# A minibinder against a freshwater metagenome protein

A lone tryptophan sits on a helix in this binding site, among tyrosines, isoleucines, methionines and a few polar side chains. The target is an unannotated protein from a freshwater metagenome, or possibly one domain of it, and the binder has 67 residues and three helices.

Target sequence: MSEIVNLKHGKLIGIKTSVFTIFNQEKYDPRAIPGAWQEFFAKASGTNLTNTKIFYGASIPSMSMDTPMDYFAGAIVDENTQVPDGFESVEIPEGNYLCHIHVGPITDIAGSYEKTYMEILPSSGKEMRPAPHLEIYNSELNPMDEKYEMTIAVPIL

Starting binder: MIKISIKTAAQLIASFQPLFISFINLRIKLKEKGSSDEEEEKKIKEIFFKLLKNFKKNLKKKLEEIL

Predicted complex (target, then binder):
Amino acid sequence: MSEIVNLKHGKLIGIKTSVFTIFNQEKYDPRAIPGAWQEFFAKASGTNLTNTKIFYGASIPSMSMDTPMDYFAGAIVDENTQVPDGFESVEIPEGNYLCHIHVGPITDIAGSYEKTYMEILPSSGKEMRPAPHLEIYNSELNPMDEKYEMTIAVPIL
Amino acid sequence: MIKISIKTAAQLIASFQPLFISFINLRIKLKEKGSSDEEEEKKIKEIFFKLLKNFKKNLKKKLEEIL
Repeated sequence: MSEIVNLKHGKLIGIKTSVFTIFNQEKYDPRAIPGAWQEFFAKASGTNLTNTKIFYGASIPSMSMDTPMDYFAGAIVDENTQVPDGFESVEIPEGNYLCHIHVGPITDIAGSYEKTYMEILPSSGKEMRPAPHLEIYNSELNPMDEKYEMTIAVPIL
Repeated sequence: MIKISIKTAAQLIASFQPLFISFINLRIKLKEKGSSDEEEEKKIKEIFFKLLKNFKKNLKKKLEEIL
């Protein structure tokens, strides 16, 4: 299921980590992103950042495969929200996103990313814009469910 | 408990979006250079899908380790 959604300008407050992909197998660390999420929830406990059930992974495109890509694990808040000690932030510019909702076993998620980037995006006639790419999680969902849901959001013009 | 479930999901899926971003950007850069070398694009696609296949295999193995 896919649709185009406009998101208001917001601020993602969370934990930043540097990510190399498996294109750089020597530097790839599969613990980087899960570690950022673990740290986020550990530090966010007792803050207003967890007053929502919706959480965001944001991938900031890099200029080169030889440089890491920044990834933020956190929550989107109003742009005027103060960043608590121990957190970092990135702006999420107002704009359109091509959103694809994965529905199914989490082991099929690779197919949803492939469909989004290799089928839906090219077929849409839309072009990516230079903004964070989003993964949208609902914290109430169990990733082991046969109908797990997660949204892949691609910033488009 | 619910917060742990996002960490579990991230263990299984979180590197896919950066991977696809990197691949798309590489293809855009080749196109902007005016490259018409079909063999270079084909080689890059082959490398990407080979890496993706191995990544999918490791995902299934990692799921078995969590269960």

Every structure and binding outcome here is computed, and none has been measured.

## Trial 1: Leu59→Thr

Leu59, on the binder's third helix, rests against the target's Thr107. The predicted verdict on Leu59→Thr is essentially unchanged binding, so leucine stays. The shorter threonine finds no steady partner on the target, which suggests that the original contact contributes little.

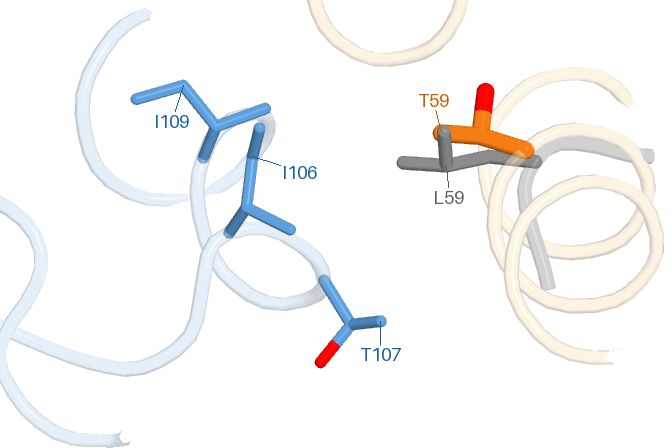
Leu59→Thr, with the old side chain in gray, the new one in orange, and target Ile106, Thr107 and Ile109 in blue. Throughout, dashed lines are the polar contacts of just the one model drawn; some don't hold up in repeat predictions, and the text doesn't count them.

## Trial 2: Phe48→Tyr

On the same helix, the binder's Phe48 lies against target Phe23 and Met118. In silico, affinity declines with Phe48→Tyr relative to the starting design, and the mutation is dropped. The variant cannot be placed reliably on the target, so there are no new contacts to interpret. Burying a hydroxyl in a greasy patch may be costly, but that is conjecture.

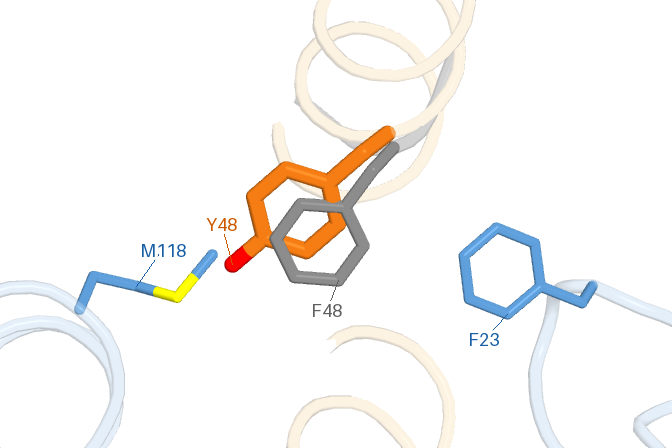
Phe48→Tyr beside target Phe23 and Met118.

## Trial 3: Ala10→Ser

Ala10, on the binder's first helix, touches the site's tryptophan, Trp37. The Ala10→Ser variant is predicted to preserve affinity and is not carried forward. Serine touches the same ring, and its hydroxyl apparently adds nothing useful.

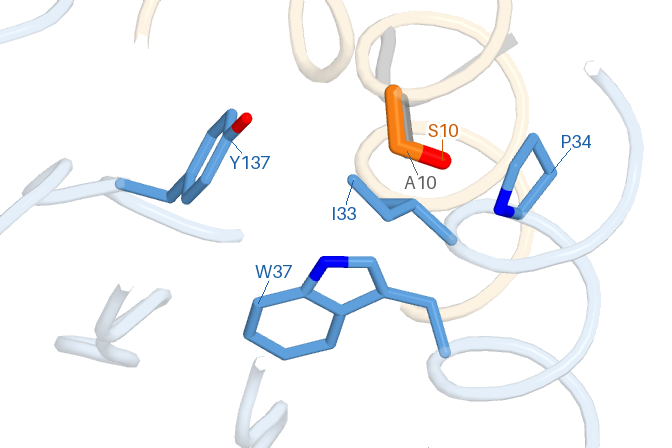
Ala10→Ser with target Ile33, Pro34, Trp37 and Tyr137.

## Trial 4: Ser22→Ile

Ser22, on the binder's second helix, meets the target's Phe23. As modelled, Ser22→Ile amounts to a neutral change, and serine stays. Isoleucine keeps that contact and reaches target Met65 and Met69, while binder Asn25 gains a hydrogen bond to the backbone of target Ser62. More contact along these target loops does not seem to be enough in itself.

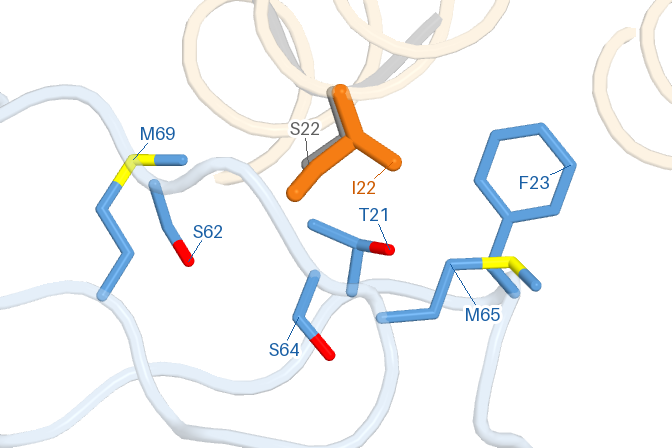
Ser22→Ile near target Thr21, Phe23, Met65 and Met69.

## Trial 5: Ile6→Phe + Ile13→Leu + Gln17→Ala

On the binder's first helix, Ile6 contacts target Trp37, Phe41, Phe55, Tyr137 and Ser139, and Ile13 contacts target Ile106, Ile109, Tyr137 and Met150. On the second, Gln17 lies among target Tyr113, Tyr117, His133 and Glu135, hydrogen-bonding to Tyr117 and the backbone of Leu134.

The computed verdict on the trio is about the same binding, and none is kept. Phe6 loses Trp37, Leu13 retains only the two isoleucines, and Ala17 gives up both hydrogen bonds. Either those bonds are worth less than they look, or a gain from another mutation masks their loss.

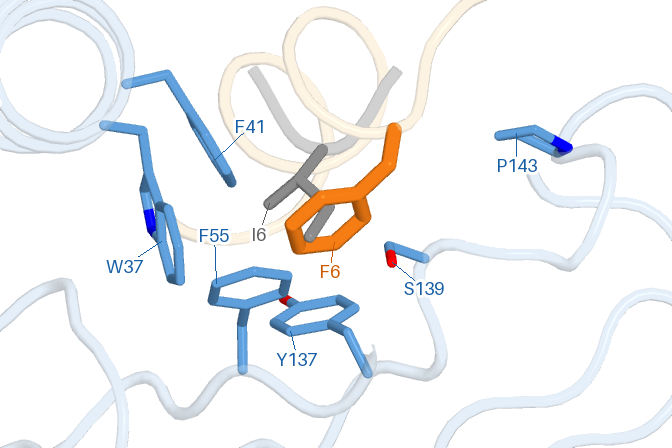
Ile6→Phe among target Trp37, Phe41, Phe55, Tyr137 and Ser139.

## Trial 6: Ala10→Met

Ala10→Met puts a long, flexible side chain where the binder has only a methyl group against target Trp37. Predicted affinity improves greatly, and this becomes the best design so far.

Met10 touches both Trp37 and target Tyr137. Nearby, binder Ile6 loses target Trp37 and Phe55, and binder Lys7 trades its hydrogen bond to target Gln38 for contact with Phe41. Since serine changes little here, the likely benefit is nonpolar reach, with methionine filling space between two aromatic rings.

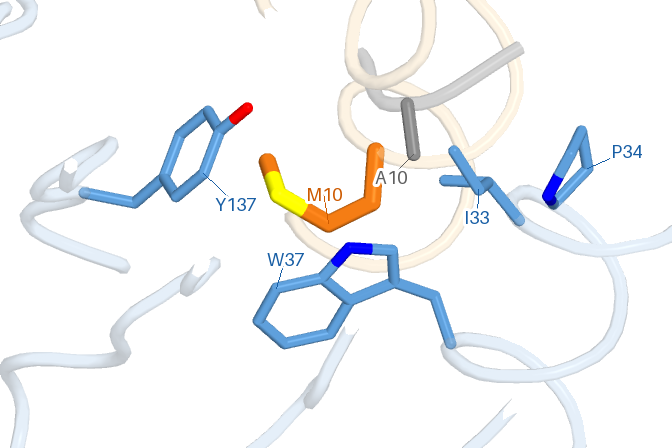
Ala10→Met with target Ile33, Pro34, Trp37 and Tyr137.

## Trial 7: Phe16→Tyr + Leu19→Ala + Ile47→Trp

In the Met10 design, Phe16 on the second helix sits against target Ile109, Ala110 and Tyr113, and Leu19 against target Ile22. Ile47, on the third helix, meets target Phe23. The triple variant is predicted to lower affinity sharply and is discarded.

Each new side chain keeps its predecessor's partners, but binder Phe48 loses target Met118 and binder Leu51 loses target Phe23. The bulky tryptophan may disturb its neighbours, though the added hydroxyl or the shortened Leu19 could equally be responsible.

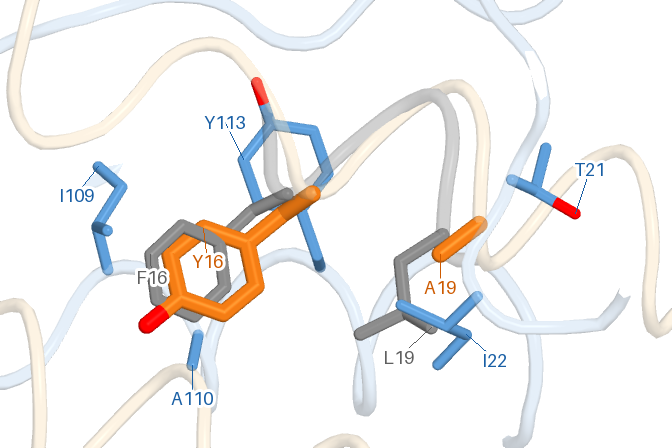
Phe16→Tyr and Leu19→Ala with target Ile22, Ile109, Ala110 and Tyr113.

## Trial 8: Ser22→Glu

The binder's Ser22 now hydrogen-bonds to target Thr21 as well as touching target Phe23. In the prediction, Ser22→Glu is a setback, so serine remains. Glutamate keeps the hydrogen bond and extends to target Met65 and Met69. Isoleucine reaches those methionines without penalty, so the trouble is probably a charge in nonpolar surroundings.

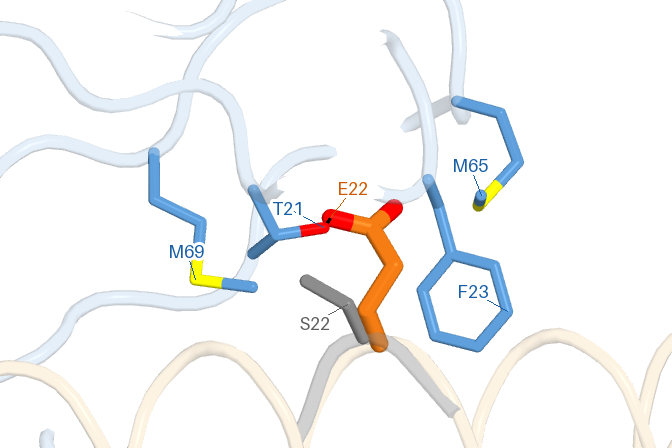
Ser22→Glu beside target Thr21, Phe23, Met65 and Met69.

## Trial 9: Ile21→Lys

Ile21, on the binder's second helix, nestles among target Pro61, Met69, Tyr117 and His133. The verdict on Ile21→Lys is much weaker predicted binding, and it is rejected.

Lysine instead touches target Tyr71, hydrogen-bonds to Ser59 and forms a salt bridge with Glu135, and the whole binder shifts. Those polar interactions presumably cannot repay the loss of hydrophobic packing and the cost of stripping water from a charge.

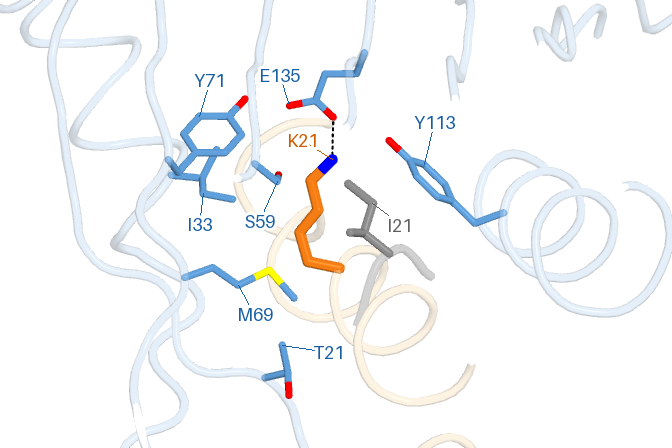
Ile21→Lys, with the old binder laid onto the new pose, near target Ser59, Met69, Tyr71 and Glu135.

## Trial 10: Ala9→Val

Ala9, on the binder's first helix, faces Pro143 in a target loop. In silico, affinity with Ala9→Val falls far below that of the best design so far, and alanine stays. Valine adds contacts with target Ile106 and Tyr148, while the distant binder Phe48 loses target Met118. A branched side chain may crowd this spot and alter how the binder sits, and valine is also a poorer helix former.

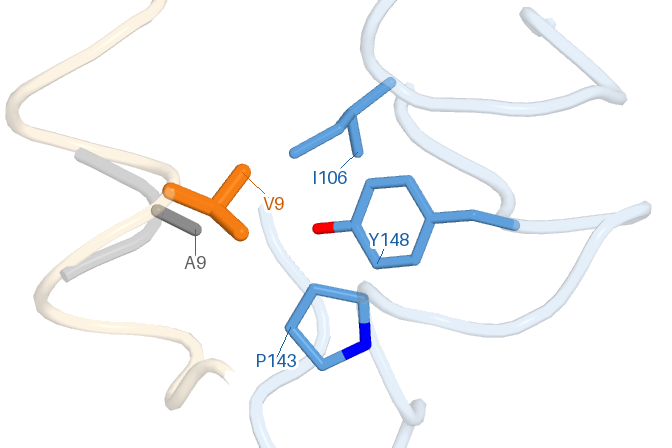
Ala9→Val with target Ile106, Pro143 and Tyr148.

## Trial 11: Lys3→Arg + Lys7→Pro + Phe20→Ile

Lys3, in the binder's opening loop, only grazes target Asn142, and Lys7 on the first helix leans on target Phe41. Phe20, on the second, lies against target Tyr113, Glu114, Tyr117 and Met118. The combination is computed to be strongly affinity-lowering and is dropped.

No dependable model of the complex emerges. Proline could disrupt the helix, and isoleucine could leave the ring's space underfilled, but the mutations cannot be judged separately.

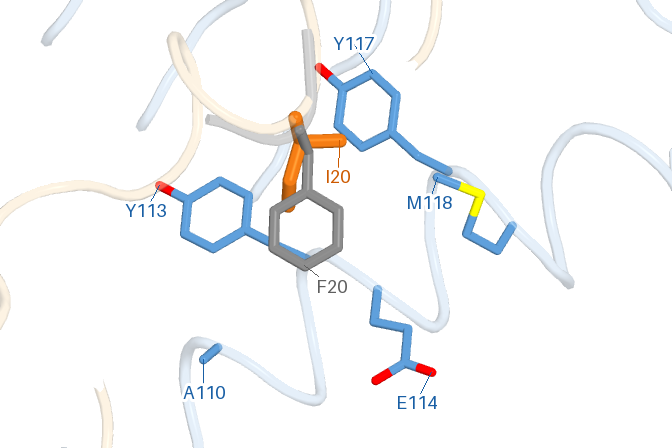
Phe20→Ile with target Tyr113, Glu114, Tyr117 and Met118.

## Trial 12: Ala9→Trp

Ala9→Trp replaces the binder's methyl group against target Pro143 with a large indole. The modelled result is a setback, and alanine again stays. Tryptophan touches Pro143 and target Ile106, but binder Ile4 loses Pro143 and binder Ile13 loses target Ile109. Both replacements suggest limited room, although tryptophan costs less than valine, so size alone cannot be the explanation.

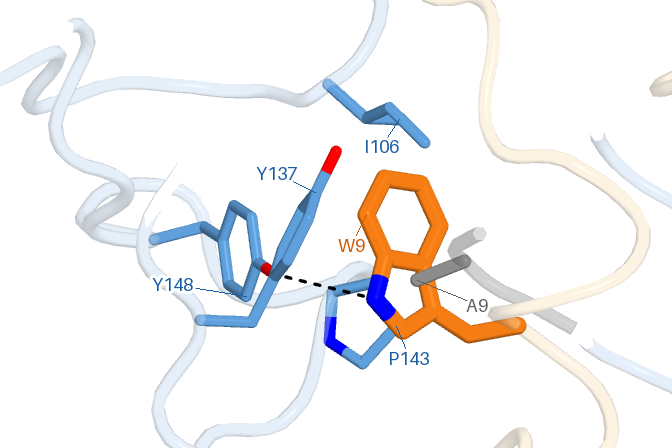
Ala9→Trp among target Ile106, Tyr137, Pro143 and Tyr148.

## Trial 13: Leu52→Phe

Leu52, on the binder's third helix, just brushes target Ala110 and Glu114. The predicted verdict on Leu52→Phe is greatly reduced binding, so leucine is retained. The ring makes fuller contact with both residues, while binder Ile47 loses target Phe23 and binder Ser22 loses its hydrogen bond. These changes hardly explain so large a drop, though the ring might strain the packing between the binder's helices.

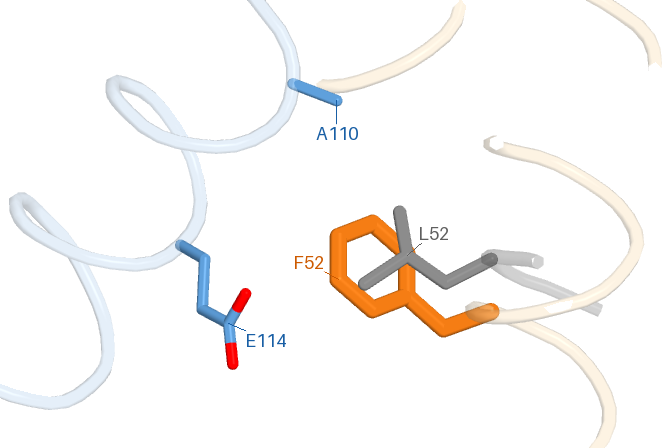
Leu52→Phe beside target Ala110 and Glu114.

## Trial 14: Phe23→Ile

The binder's Phe23, on the second helix, contacts Met118 and the identically numbered Phe23 of the target. Computed affinity declines steeply with Phe23→Ile, and it is not kept. Isoleucine holds Met118 and picks up target Ile22, but loses the target's phenylalanine. Contact between the two rings probably matters, and a new hydrogen bond from binder Ser15 to target Glu135 does not compensate.

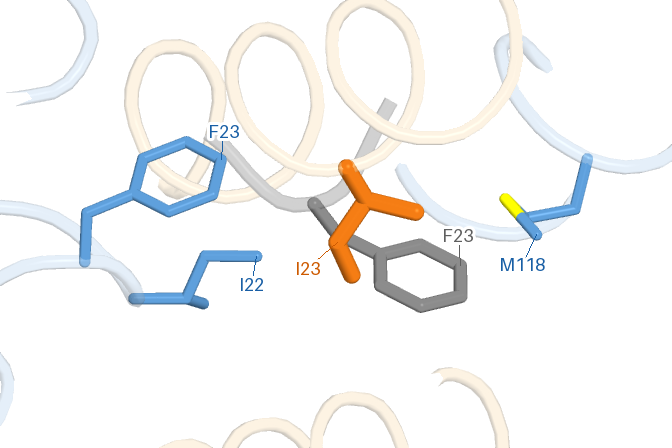
Binder Phe23→Ile with target Ile22, Phe23 and Met118.

## Trial 15: Ser15→Val

Ser15, in the loop joining the binder's first two helices, makes only glancing contact with target Tyr28, Ile33 and Pro34. Ser15→Val is predicted to enhance affinity, and it joins Met10 in the best design so far. Valine settles against Pro34 with no contact changes elsewhere. Its methyl groups likely suit the nonpolar proline ring better than a hydroxyl does.

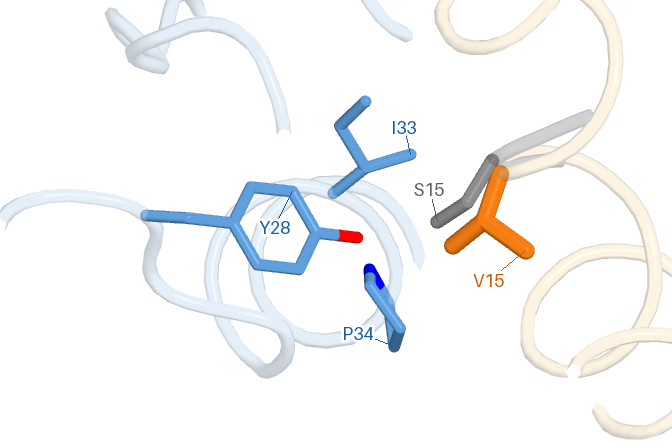
Ser15→Val near target Tyr28, Ile33 and Pro34.

## Trial 16: Ile6→Phe + Lys7→Gln + Phe23→Tyr

With Met10 and Val15 in place, binder Ile6 touches only target Ser139. Binder Lys7 rests on target Phe41, and binder Phe23 on target Phe23 and Met118. Together the mutations are a predicted improvement, and all three are carried forward.

Phe6 adds target Phe41, Phe55 and Tyr137, taking over the first two from Met10, which reaches them in the preceding design. Gln7 and Tyr23 keep the old partners. Better filling of the aromatic cluster is a plausible cause, but no mutation is isolated, and Phe6 also appears in the neutral combination of trial 5.

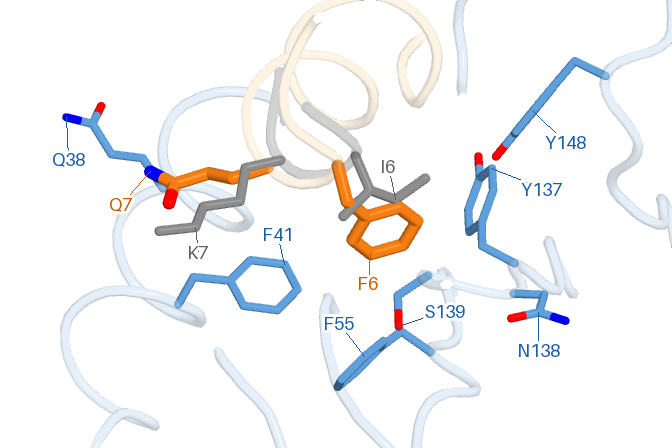
Ile6→Phe and Lys7→Gln with target Gln38, Phe41, Phe55, Tyr137 and Ser139.

## Trial 17: Ile13→Leu + Ser22→Glu + Leu26→Met

Binder Ile13 contacts target Ile106, Ile109 and Tyr137. On the second helix, Ser22 touches target Thr21, and Leu26 touches target Phe23 and Met65. The modelled verdict is reduced binding, and the set is dropped.

Leu13 loses Tyr137, Glu22 hydrogen-bonds to Thr21 and reaches target Phe23 and Met69, and Met26 keeps leucine's partners. Glutamate is the natural suspect, since it is unfavorable alone in trial 8, but the others may contribute.

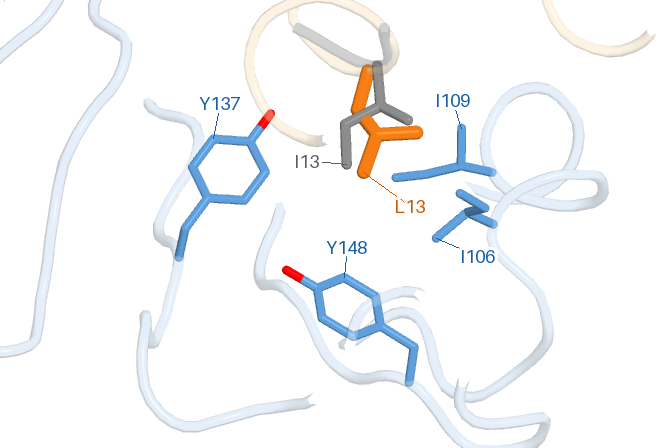
Ile13→Leu among target Ile106, Ile109, Tyr137 and Tyr148.

## What this target wants from a binder

The best design overall carries Ile6→Phe + Lys7→Gln + Ala10→Met + Ser15→Val + Phe23→Tyr. It is predicted to bind far better than the start, with a confidently modelled interface.

Final binder: MIKISFQTAMQLIAVFQPLFISYINLRIKLKEKGSSDEEEEKKIKEIFFKLLKNFKKNLKKKLEEIL

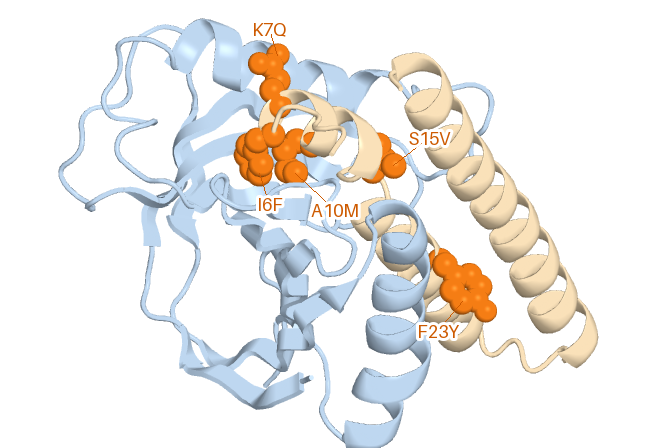
The final complex, with the target in pale blue, the binder in pale orange and side chains that differ from the start as orange spheres.

The predictions favor a largely hydrophobic face of well-fitted side chains. The clearest gains come from a long nonpolar residue at binder position 10, reaching target Trp37 and Tyr137, and a small nonpolar one at 15, against target Pro34. Phenylalanine at 6 appears to suit the aromatic cluster, though the evidence comes only from combinations.

Further along the binder, they favor isoleucine at 21, an aromatic ring at 23 and phenylalanine at 48, the last two meeting target Phe23 and Met118. Binder Ile13, Phe16, Gln17 and Phe20 line the target's helical stretch from Ile106 to Met118 and are reasonable to keep, although none is tested alone.

The predictions argue against charge at binder positions 21 and 22, as tried with lysine and glutamate respectively, and against enlarging Ala9 or Leu52. Each of those mutations makes new contacts yet lowers predicted affinity, so a side chain's fit to its surroundings appears to count for more than how much it touches.